Biochemist: The target is a NifU N-terminal domain-containing protein of the NIF system for FeS cluster assembly, from Ecdysozoa: VVDHYENPRNVGSFDKKDKNVGTGLVGAPACGDVMKLQIRVDDNGKIIDAKFKTFGCGSAIASSSLATEWVKGKSLDDAGKIKNSDIAKELCLPPVKLHCSMLAEDAIKAALEDYKIKQQN

The starting design is a 63-residue minibinder: PPPPVFNPYDKSPENREQYEGMARLLEALIERVEEEGGGEDVEEKLEFLREALEEVREVIAEL

Predicted starting complex, target first:
């Protein structure tokens, strides 16, 4: 958890107008966290890159960082199976910070849905 | 109410309340950061929050 907090992976953004990019922006009003997660998907449905920007606590940053690392190399379906409990376990999040892993799961799902909608156009 | 989620390409009118919730969250966070002032990260934080807010507002206008 400290590694992802101090050395976050995949910080940045892609051009949202890129047809191969799905974007999810999610927030947690009670906590004051906002997380933007983007995926880049190849023609075979494989996530080849991911980036994030997060406003929030260290646990929110770490959850985003881990999420972007885990989705890379996965199909859209496999990325959709990532659960907040998996993120929380890997980062050893205390109970008061579990909402950060939930937000990261929501961000993944939002990005996947955005990509699917973009492809229907 | 469900947590705010924003998908730039999902312009369904049923998302209005959810996207407006996201806009309100971003506005509140911007105000909080502006009140703190002076930090080295302040401009980077504001850039992220303001850019996100602009994107949300653009889509709300299209619903």
């Amino acid at each position: 958890v400290v590694d992802h907090y101090e050395n976050p992976r995949n910080v940045g953004s892609f051009d949202k107008k890129d047809k191969n990019v799905g974007t999810g922006l999610v927030g947690a009003p009670a906590c004051g966290d906002v997380m933007k997660l983007q995926i880049r998907v190849d023609d075979n449905g494989k996530i080849i890159d991911a980036k994030f920007k997060t406003f929030g606590c260290g646990s929110a940053i770490a959850s985003s960082s881990l999420a972007t690392e885990w989705v890379k190399g996965k199909s859209l379906d496999d990325a959709g199976k990532i659960k907040n409990s998996d993120i929380a376990k890997e980062l050893c999040l205390p109970p008061v910070k579990l909402h950060c892993s939930m937000l990261a799961e929501d961000a993944i799902k939002a990005a996947l849905e955005d990509y699917k909608i973009k492809q229907q156009n | 109410p469900p947590p705010p989620v924003f998908n730039p390409y999902d312009k369904s009118p049923e998302n209005r309340e959810q996207y407006e919730g996201m806009a309100r969250l971003l506005e509140a966070l911007i105000e909080r950061v502006e009140e703190e002032g002076g930090g080295e990260d302040v401009e980077e934080k504001l850039e992220f929050l303001r850019e996100a807010l602009e994107e949300v507002r653009e889509v709300i206008a299209e619903l």

Where does it sit?

Structural biologist: On a target sheet that includes Leu25, Val26, Gly27, Val34 and Phe55. A short binder strand pairs with the sheet's edge, and two binder helices cover its face. The loop after the binder's strand reaches a target helix bearing Asp114, Ile117 and Lys118. All structures and effects here come from comparing computed models, not from measurement.

Biochemist: Tell me what the binder change Leu26→Met does to affinity for the target.

Structural biologist: Lowers it, in the prediction. Leu26, in the first helix, rests against target Val34. Methionine keeps that contact and reaches target Leu25, while binder Pro3 meets target Leu103. But the binder's loop loses contact with target Thr23 and its backbone hydrogen bond to target Asp114. The longer side chain may seat the binder differently, at the loop's expense. Leucine stays.

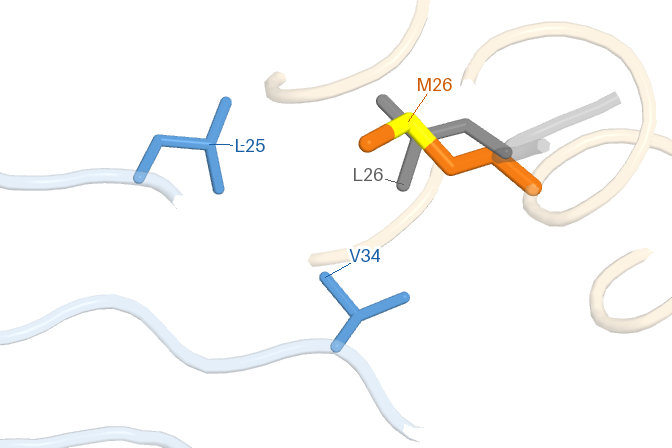
Leu26→Met, with the old side chain gray, the new one orange, and target Leu25 and Val34 blue. These views use one predicted model apiece and draw its polar contacts as dashes; some don't hold up in repeat predictions, and the text doesn't count them.

Biochemist: Is binding impaired by Phe48→Met?

Structural biologist: Yes, predicted binding is impaired. From the second helix, Phe48 lies among target Val34, Lys36, Lys53 and Phe55. With methionine, the binder cannot be placed reliably, so I can't describe new contacts. A broad, rigid ring probably fills the space between those hydrophobic groups and lysine stems better than a flexible chain.

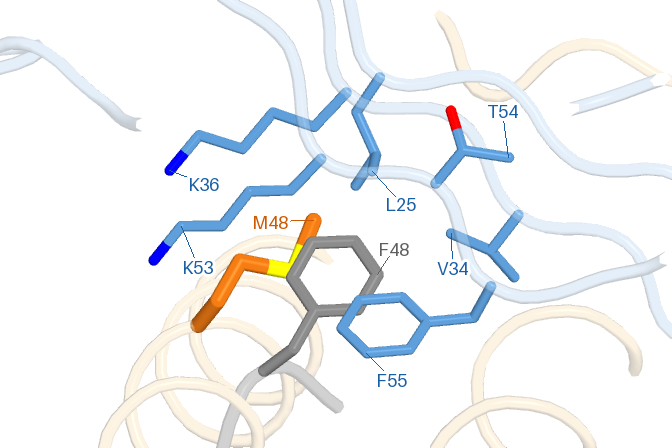
Phe48→Met among target Val34, Lys36, Lys53 and Phe55.

Biochemist: Does Lys45→Asp weaken binding?

Structural biologist: No, modelled binding looks unaffected. Either residue touches target Phe55 from the second helix, though with aspartate, binder Tyr9 no longer leans on target Asp114. Tolerating a reversal suggests that charge matters little here. The parent sequence, meaning the best so far, keeps lysine.

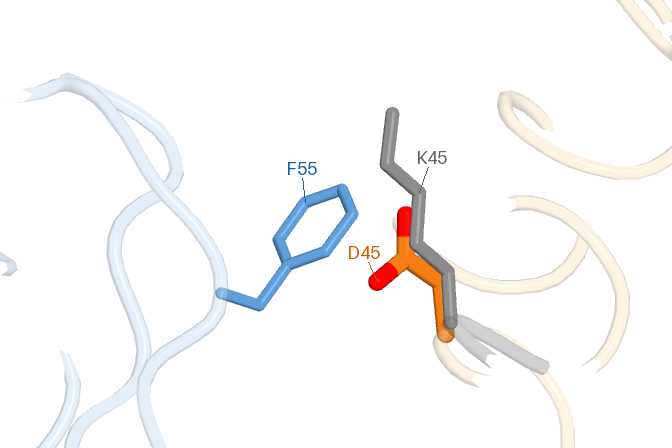
Lys45→Asp beside target Phe55.

Biochemist: What does Tyr9→Phe do to the strength of the complex?

Structural biologist: Nothing notable is predicted. In the binder's loop, Tyr9 lies against target Asp114, Ile117 and Lys118, with a backbone hydrogen bond to Asp114. Phenylalanine keeps the bond and trades Ile117 for target Lys16, so the hydroxyl seems dispensable. Salt bridges appear from binder Glu55 to target Lys36 and from binder Glu58 to target Lys16, without a net benefit.

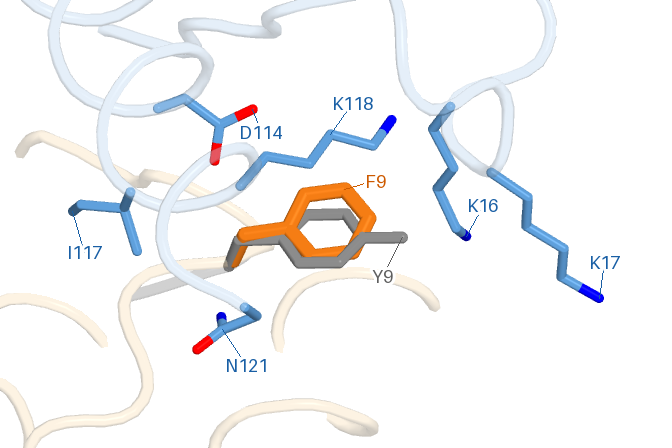
Tyr9→Phe near target Lys16, Asp114, Ile117 and Lys118.

Biochemist: Tell me how Pro4→Gln affects affinity.

Structural biologist: It leaves computed affinity about the same. Pro4, in the binder's strand, touches target Gly27 and Pro29. Glutamine gives up the packing against Gly27 but preserves the Pro29 contact and the hydrogen bond to Gly27. That bond joins two backbones, which may be why such a different side chain is tolerated.

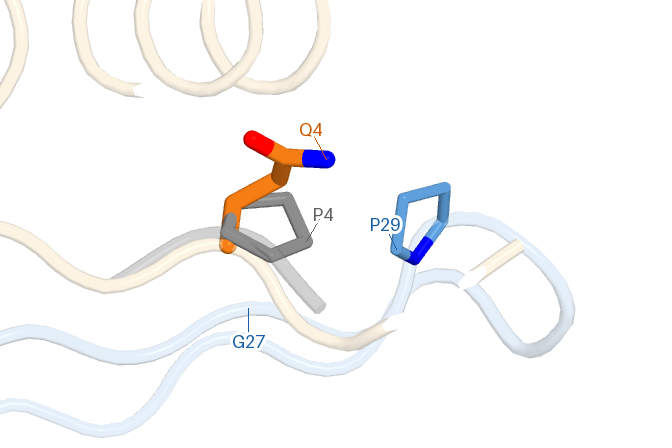
Pro4→Gln beside target Gly27 and Pro29.

Biochemist: Is binding impaired by Glu55→Ile?

Structural biologist: Yes, it's impaired in the model. Glu55, in the second helix, forms a salt bridge with target Lys16. Isoleucine touches that lysine and target Leu25, but cannot pair with a charge. The binder shifts, and its strand loses the backbone hydrogen bonds to target Gly27 and Leu25. New contacts, including a salt bridge from binder Glu51 to target Lys36, apparently fail to make up for that lost pairing.

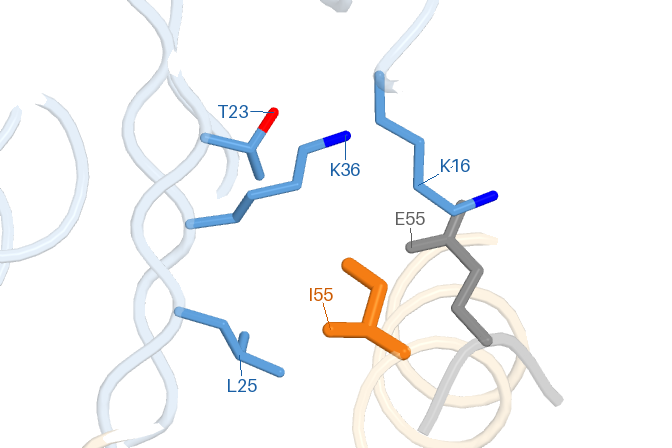
Glu55→Ile near target Lys16, Thr23, Leu25 and Lys36.

Biochemist: Does Tyr9→Trp weaken binding?

Structural biologist: No, predicted binding holds steady. Tryptophan retains the loop's backbone hydrogen bond to target Asp114 and still lies against Ile117 and Lys118, though no longer against Asp114. Binder Glu55 gains a salt bridge to target Lys36. A larger ring seems to offer no advantage.

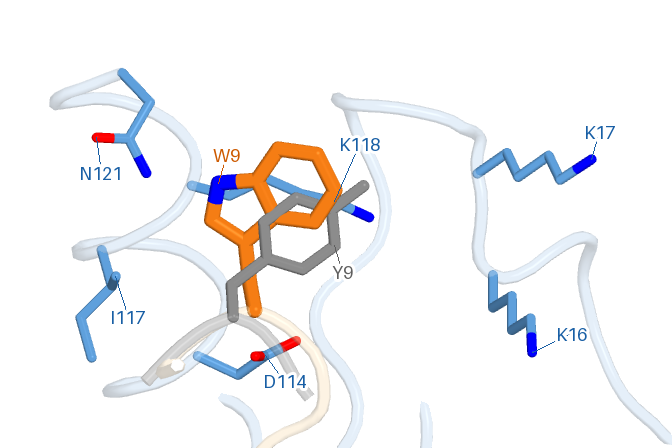
Tyr9→Trp near target Asp114, Ile117 and Lys118.

Biochemist: What does Asp10→Asn do to the strength of the complex?

Structural biologist: Nothing notable, as modelled. Both residues touch target Ile117 from the loop. They have similar shapes, and that contact presumably has no use for a charge. The parent sequence is still the starting design.

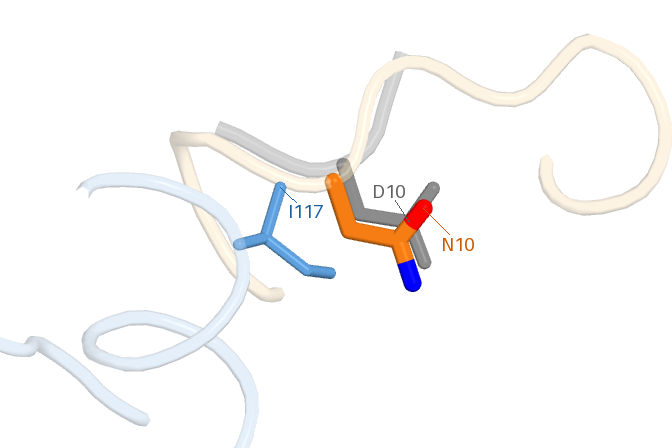
Asp10→Asn beside target Ile117.

Biochemist: Tell me what Tyr9→Asn does to affinity.

Structural biologist: Raises it, according to the prediction. Asparagine gives up tyrosine's contact with target Ile117 but stays against Asp114 and Lys118. It keeps the backbone hydrogen bond to Asp114 and adds one through its side chain. A short amide can donate to a nearby carboxylate, and none of the three aromatic residues makes that extra bond, so it plausibly explains the gain. This variant becomes the parent sequence.

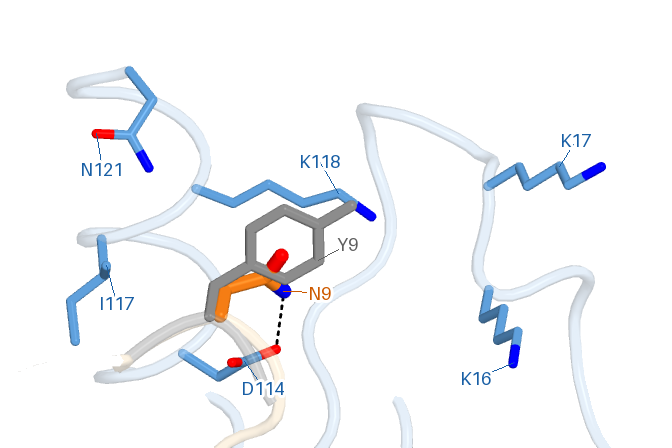
Tyr9→Asn near target Asp114, Ile117 and Lys118.

Biochemist: Is binding impaired by Val42→Ser?

Structural biologist: No, it's expected to be preserved. Neither residue makes lasting contact with the target from this spot in the second helix. Binder Glu55 and Glu58 gain salt bridges to target Lys36 and Lys16, respectively, but again these bring no clear benefit. Valine stays.

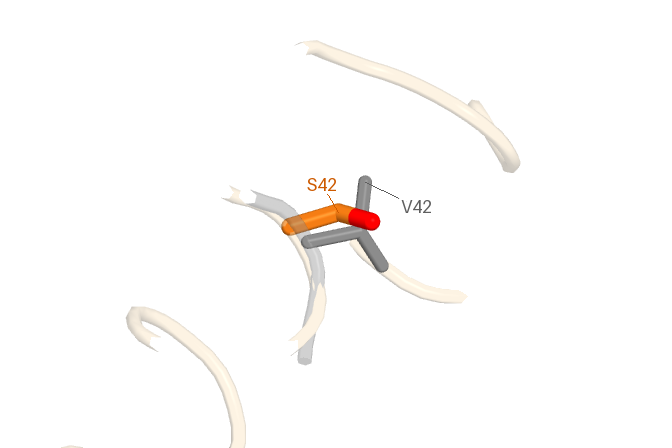
Val42→Ser, with no target residue close enough to be drawn.

Biochemist: Does Ala52→Ile weaken binding?

Structural biologist: Yes, in the model it does. Ala52, in the second helix, meets target Leu25, and so does isoleucine. However, binder Phe48, a turn away, loses contact with target Val34 and Thr54, while binder Pro8 gains target Asp114. My inference is that the bulky, branched side chain props the helix away from the sheet.

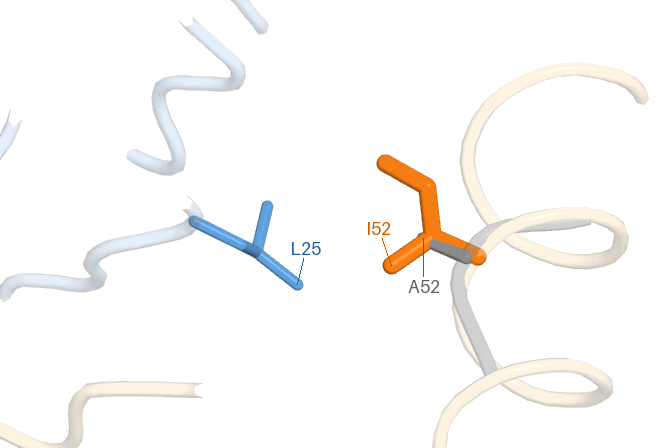
Ala52→Ile beside target Leu25.

Biochemist: What does Met22→Ala do to the strength of the complex?

Structural biologist: Weakens it, by prediction. Met22 reaches from the first helix to target Leu25 and Val26, whereas alanine makes no consistent contact. Binder Phe48 also loses target Thr54. Binder Pro8 picks up target Asp114 and binder Glu55 pairs with target Lys36, but these apparently cannot replace the hydrophobic packing.

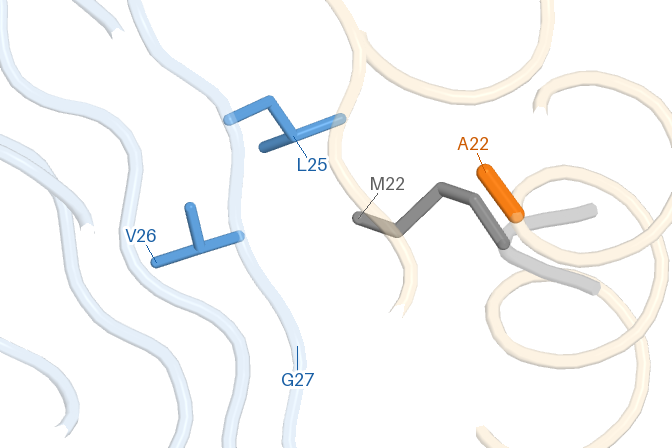
Met22→Ala near target Leu25, Val26 and Gly27.

Biochemist: Tell me what happens to affinity with Leu49→Ala.

Structural biologist: Predicted affinity falls. Leu49, in the second helix, presses against target Phe55, while alanine only grazes it, and binder Phe48 again loses target Thr54. A methyl group is probably too small to cover the target's ring. Leucine stays.

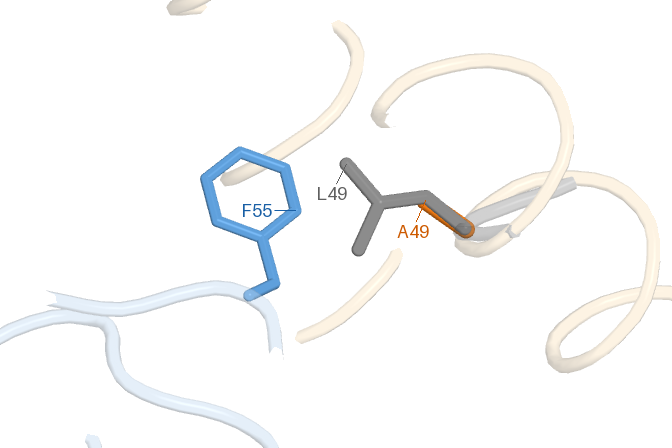
Leu49→Ala beside target Phe55.

Biochemist: Is binding impaired by Pro1→Ser?

Structural biologist: Not at all; computed binding is enhanced. Neither residue, at the binder's amino terminus, stays in touch with the target, so the contacts don't explain the result. Ser1 joins Asn9 in the parent sequence.

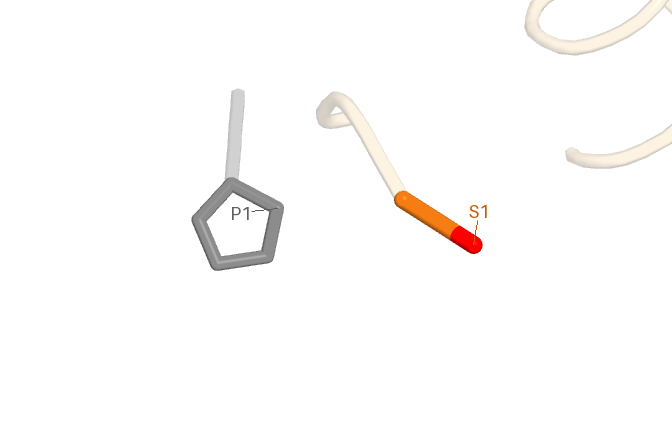
Pro1→Ser, with the old binder laid onto the new pose and no target residue close enough to be drawn.

Biochemist: Does Glu55→Gln weaken binding?

Structural biologist: No, it looks unaffected in the model. In this parent sequence Glu55 only brushes target Lys16, and glutamine settles against that lysine. The charge seems unnecessary here, which suggests that isoleucine's trouble has more to do with its shape or hydrophobicity, although the two variants have different parents. Glutamate stays.

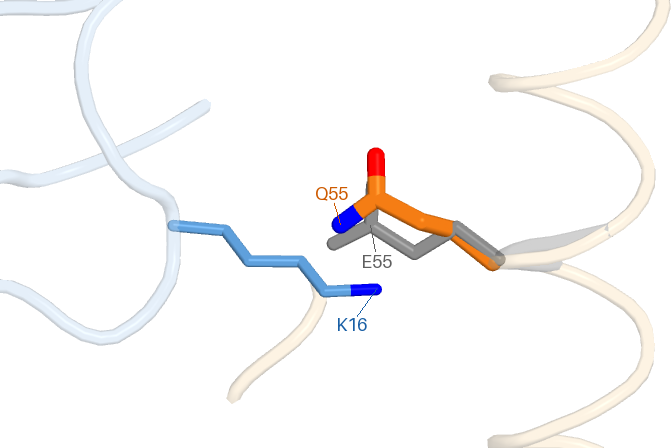
Glu55→Gln beside target Lys16.

Biochemist: What does Met22→Ala do to the strength of the complex now that Ser1 is present?

Structural biologist: Weakens it greatly, in the prediction. Once more, alanine loses the first helix's hold from this position on target Leu25 and Val26. A loss in both backgrounds supports a need for hydrophobic reach, though the contacts don't explain why this one is larger. Methionine stays.

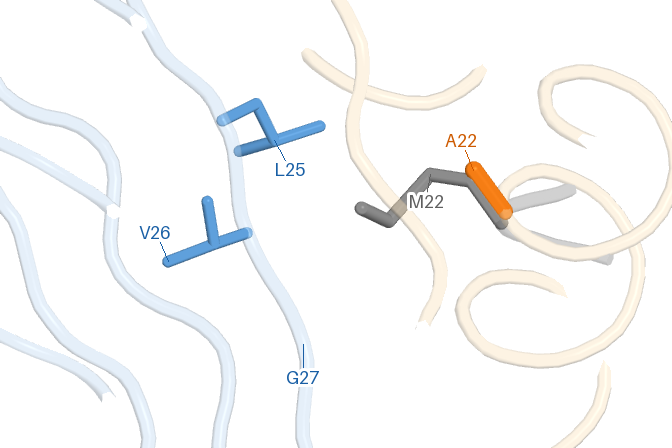
Met22→Ala alongside target Leu25, Val26 and Gly27.

Biochemist: Tell me what Pro4→Phe does to affinity for the target.

Structural biologist: Raises the modelled affinity. Like glutamine, phenylalanine keeps the strand's backbone hydrogen bond to target Gly27 and the contact with Pro29, while giving up the packing against Gly27. Since glutamine brings no gain, the ring itself may matter, as aromatic faces often stack well on proline. Binder Met22 also gains target Gly27, while binder Leu25 loses target Val34. The change is kept.

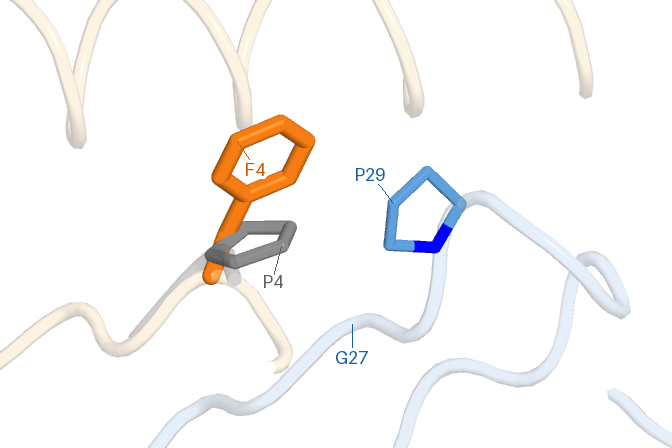
Pro4→Phe beside target Gly27 and Pro29.

Biochemist: Which design comes out best overall?

Structural biologist: The one carrying Pro1→Ser + Pro4→Phe + Tyr9→Asn. It is predicted to bind far better than the start, and its interface is modelled with confidence. Its sequence is: SPPFVFNPNDKSPENREQYEGMARLLEALIERVEEEGGGEDVEEKLEFLREALEEVREVIAEL

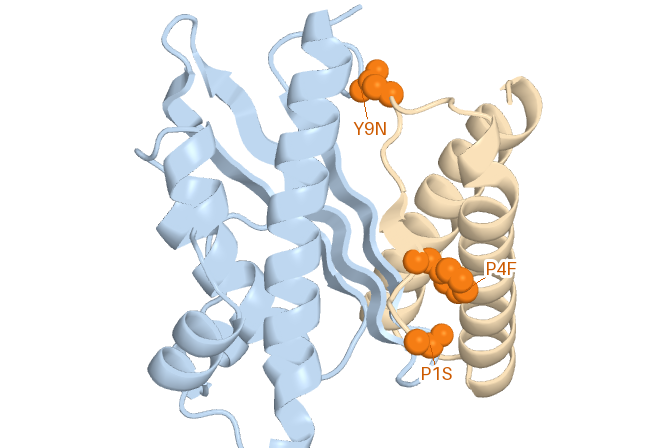
The final complex, with the target pale blue, the binder pale orange, and side chains that differ from the start as orange spheres.

Biochemist: So what does this target want from a binder?

Structural biologist: The predictions favor a strand whose positions 4 and 6 pair with the backbone of target Gly27 and Leu25, with an aromatic ring at 4 against target Pro29. In the loop, they prefer a short hydrogen-bond donor at 9, facing target Asp114. Serine at 1 is also favored, for no evident structural reason.

Across the sheet, they favor hydrophobic side chains matched to the available space: long Met22 over target Leu25 and Val26, Leu26 on target Val34, aromatic Phe48 between target Val34 and Phe55, Leu49 against that same Phe55, and small Ala52 at target Leu25. Binder Leu29 and Val33 also cover target Phe55, though no variant tests them.

They argue against trimming positions 22 or 49 to alanine, putting methionine at 26 or 48, or placing isoleucine at 52 or 55. Charge at binder positions 10, 45 and 55 appears to matter little, and extra peripheral salt bridges seem a poor exchange for strand pairing or close hydrophobic fit.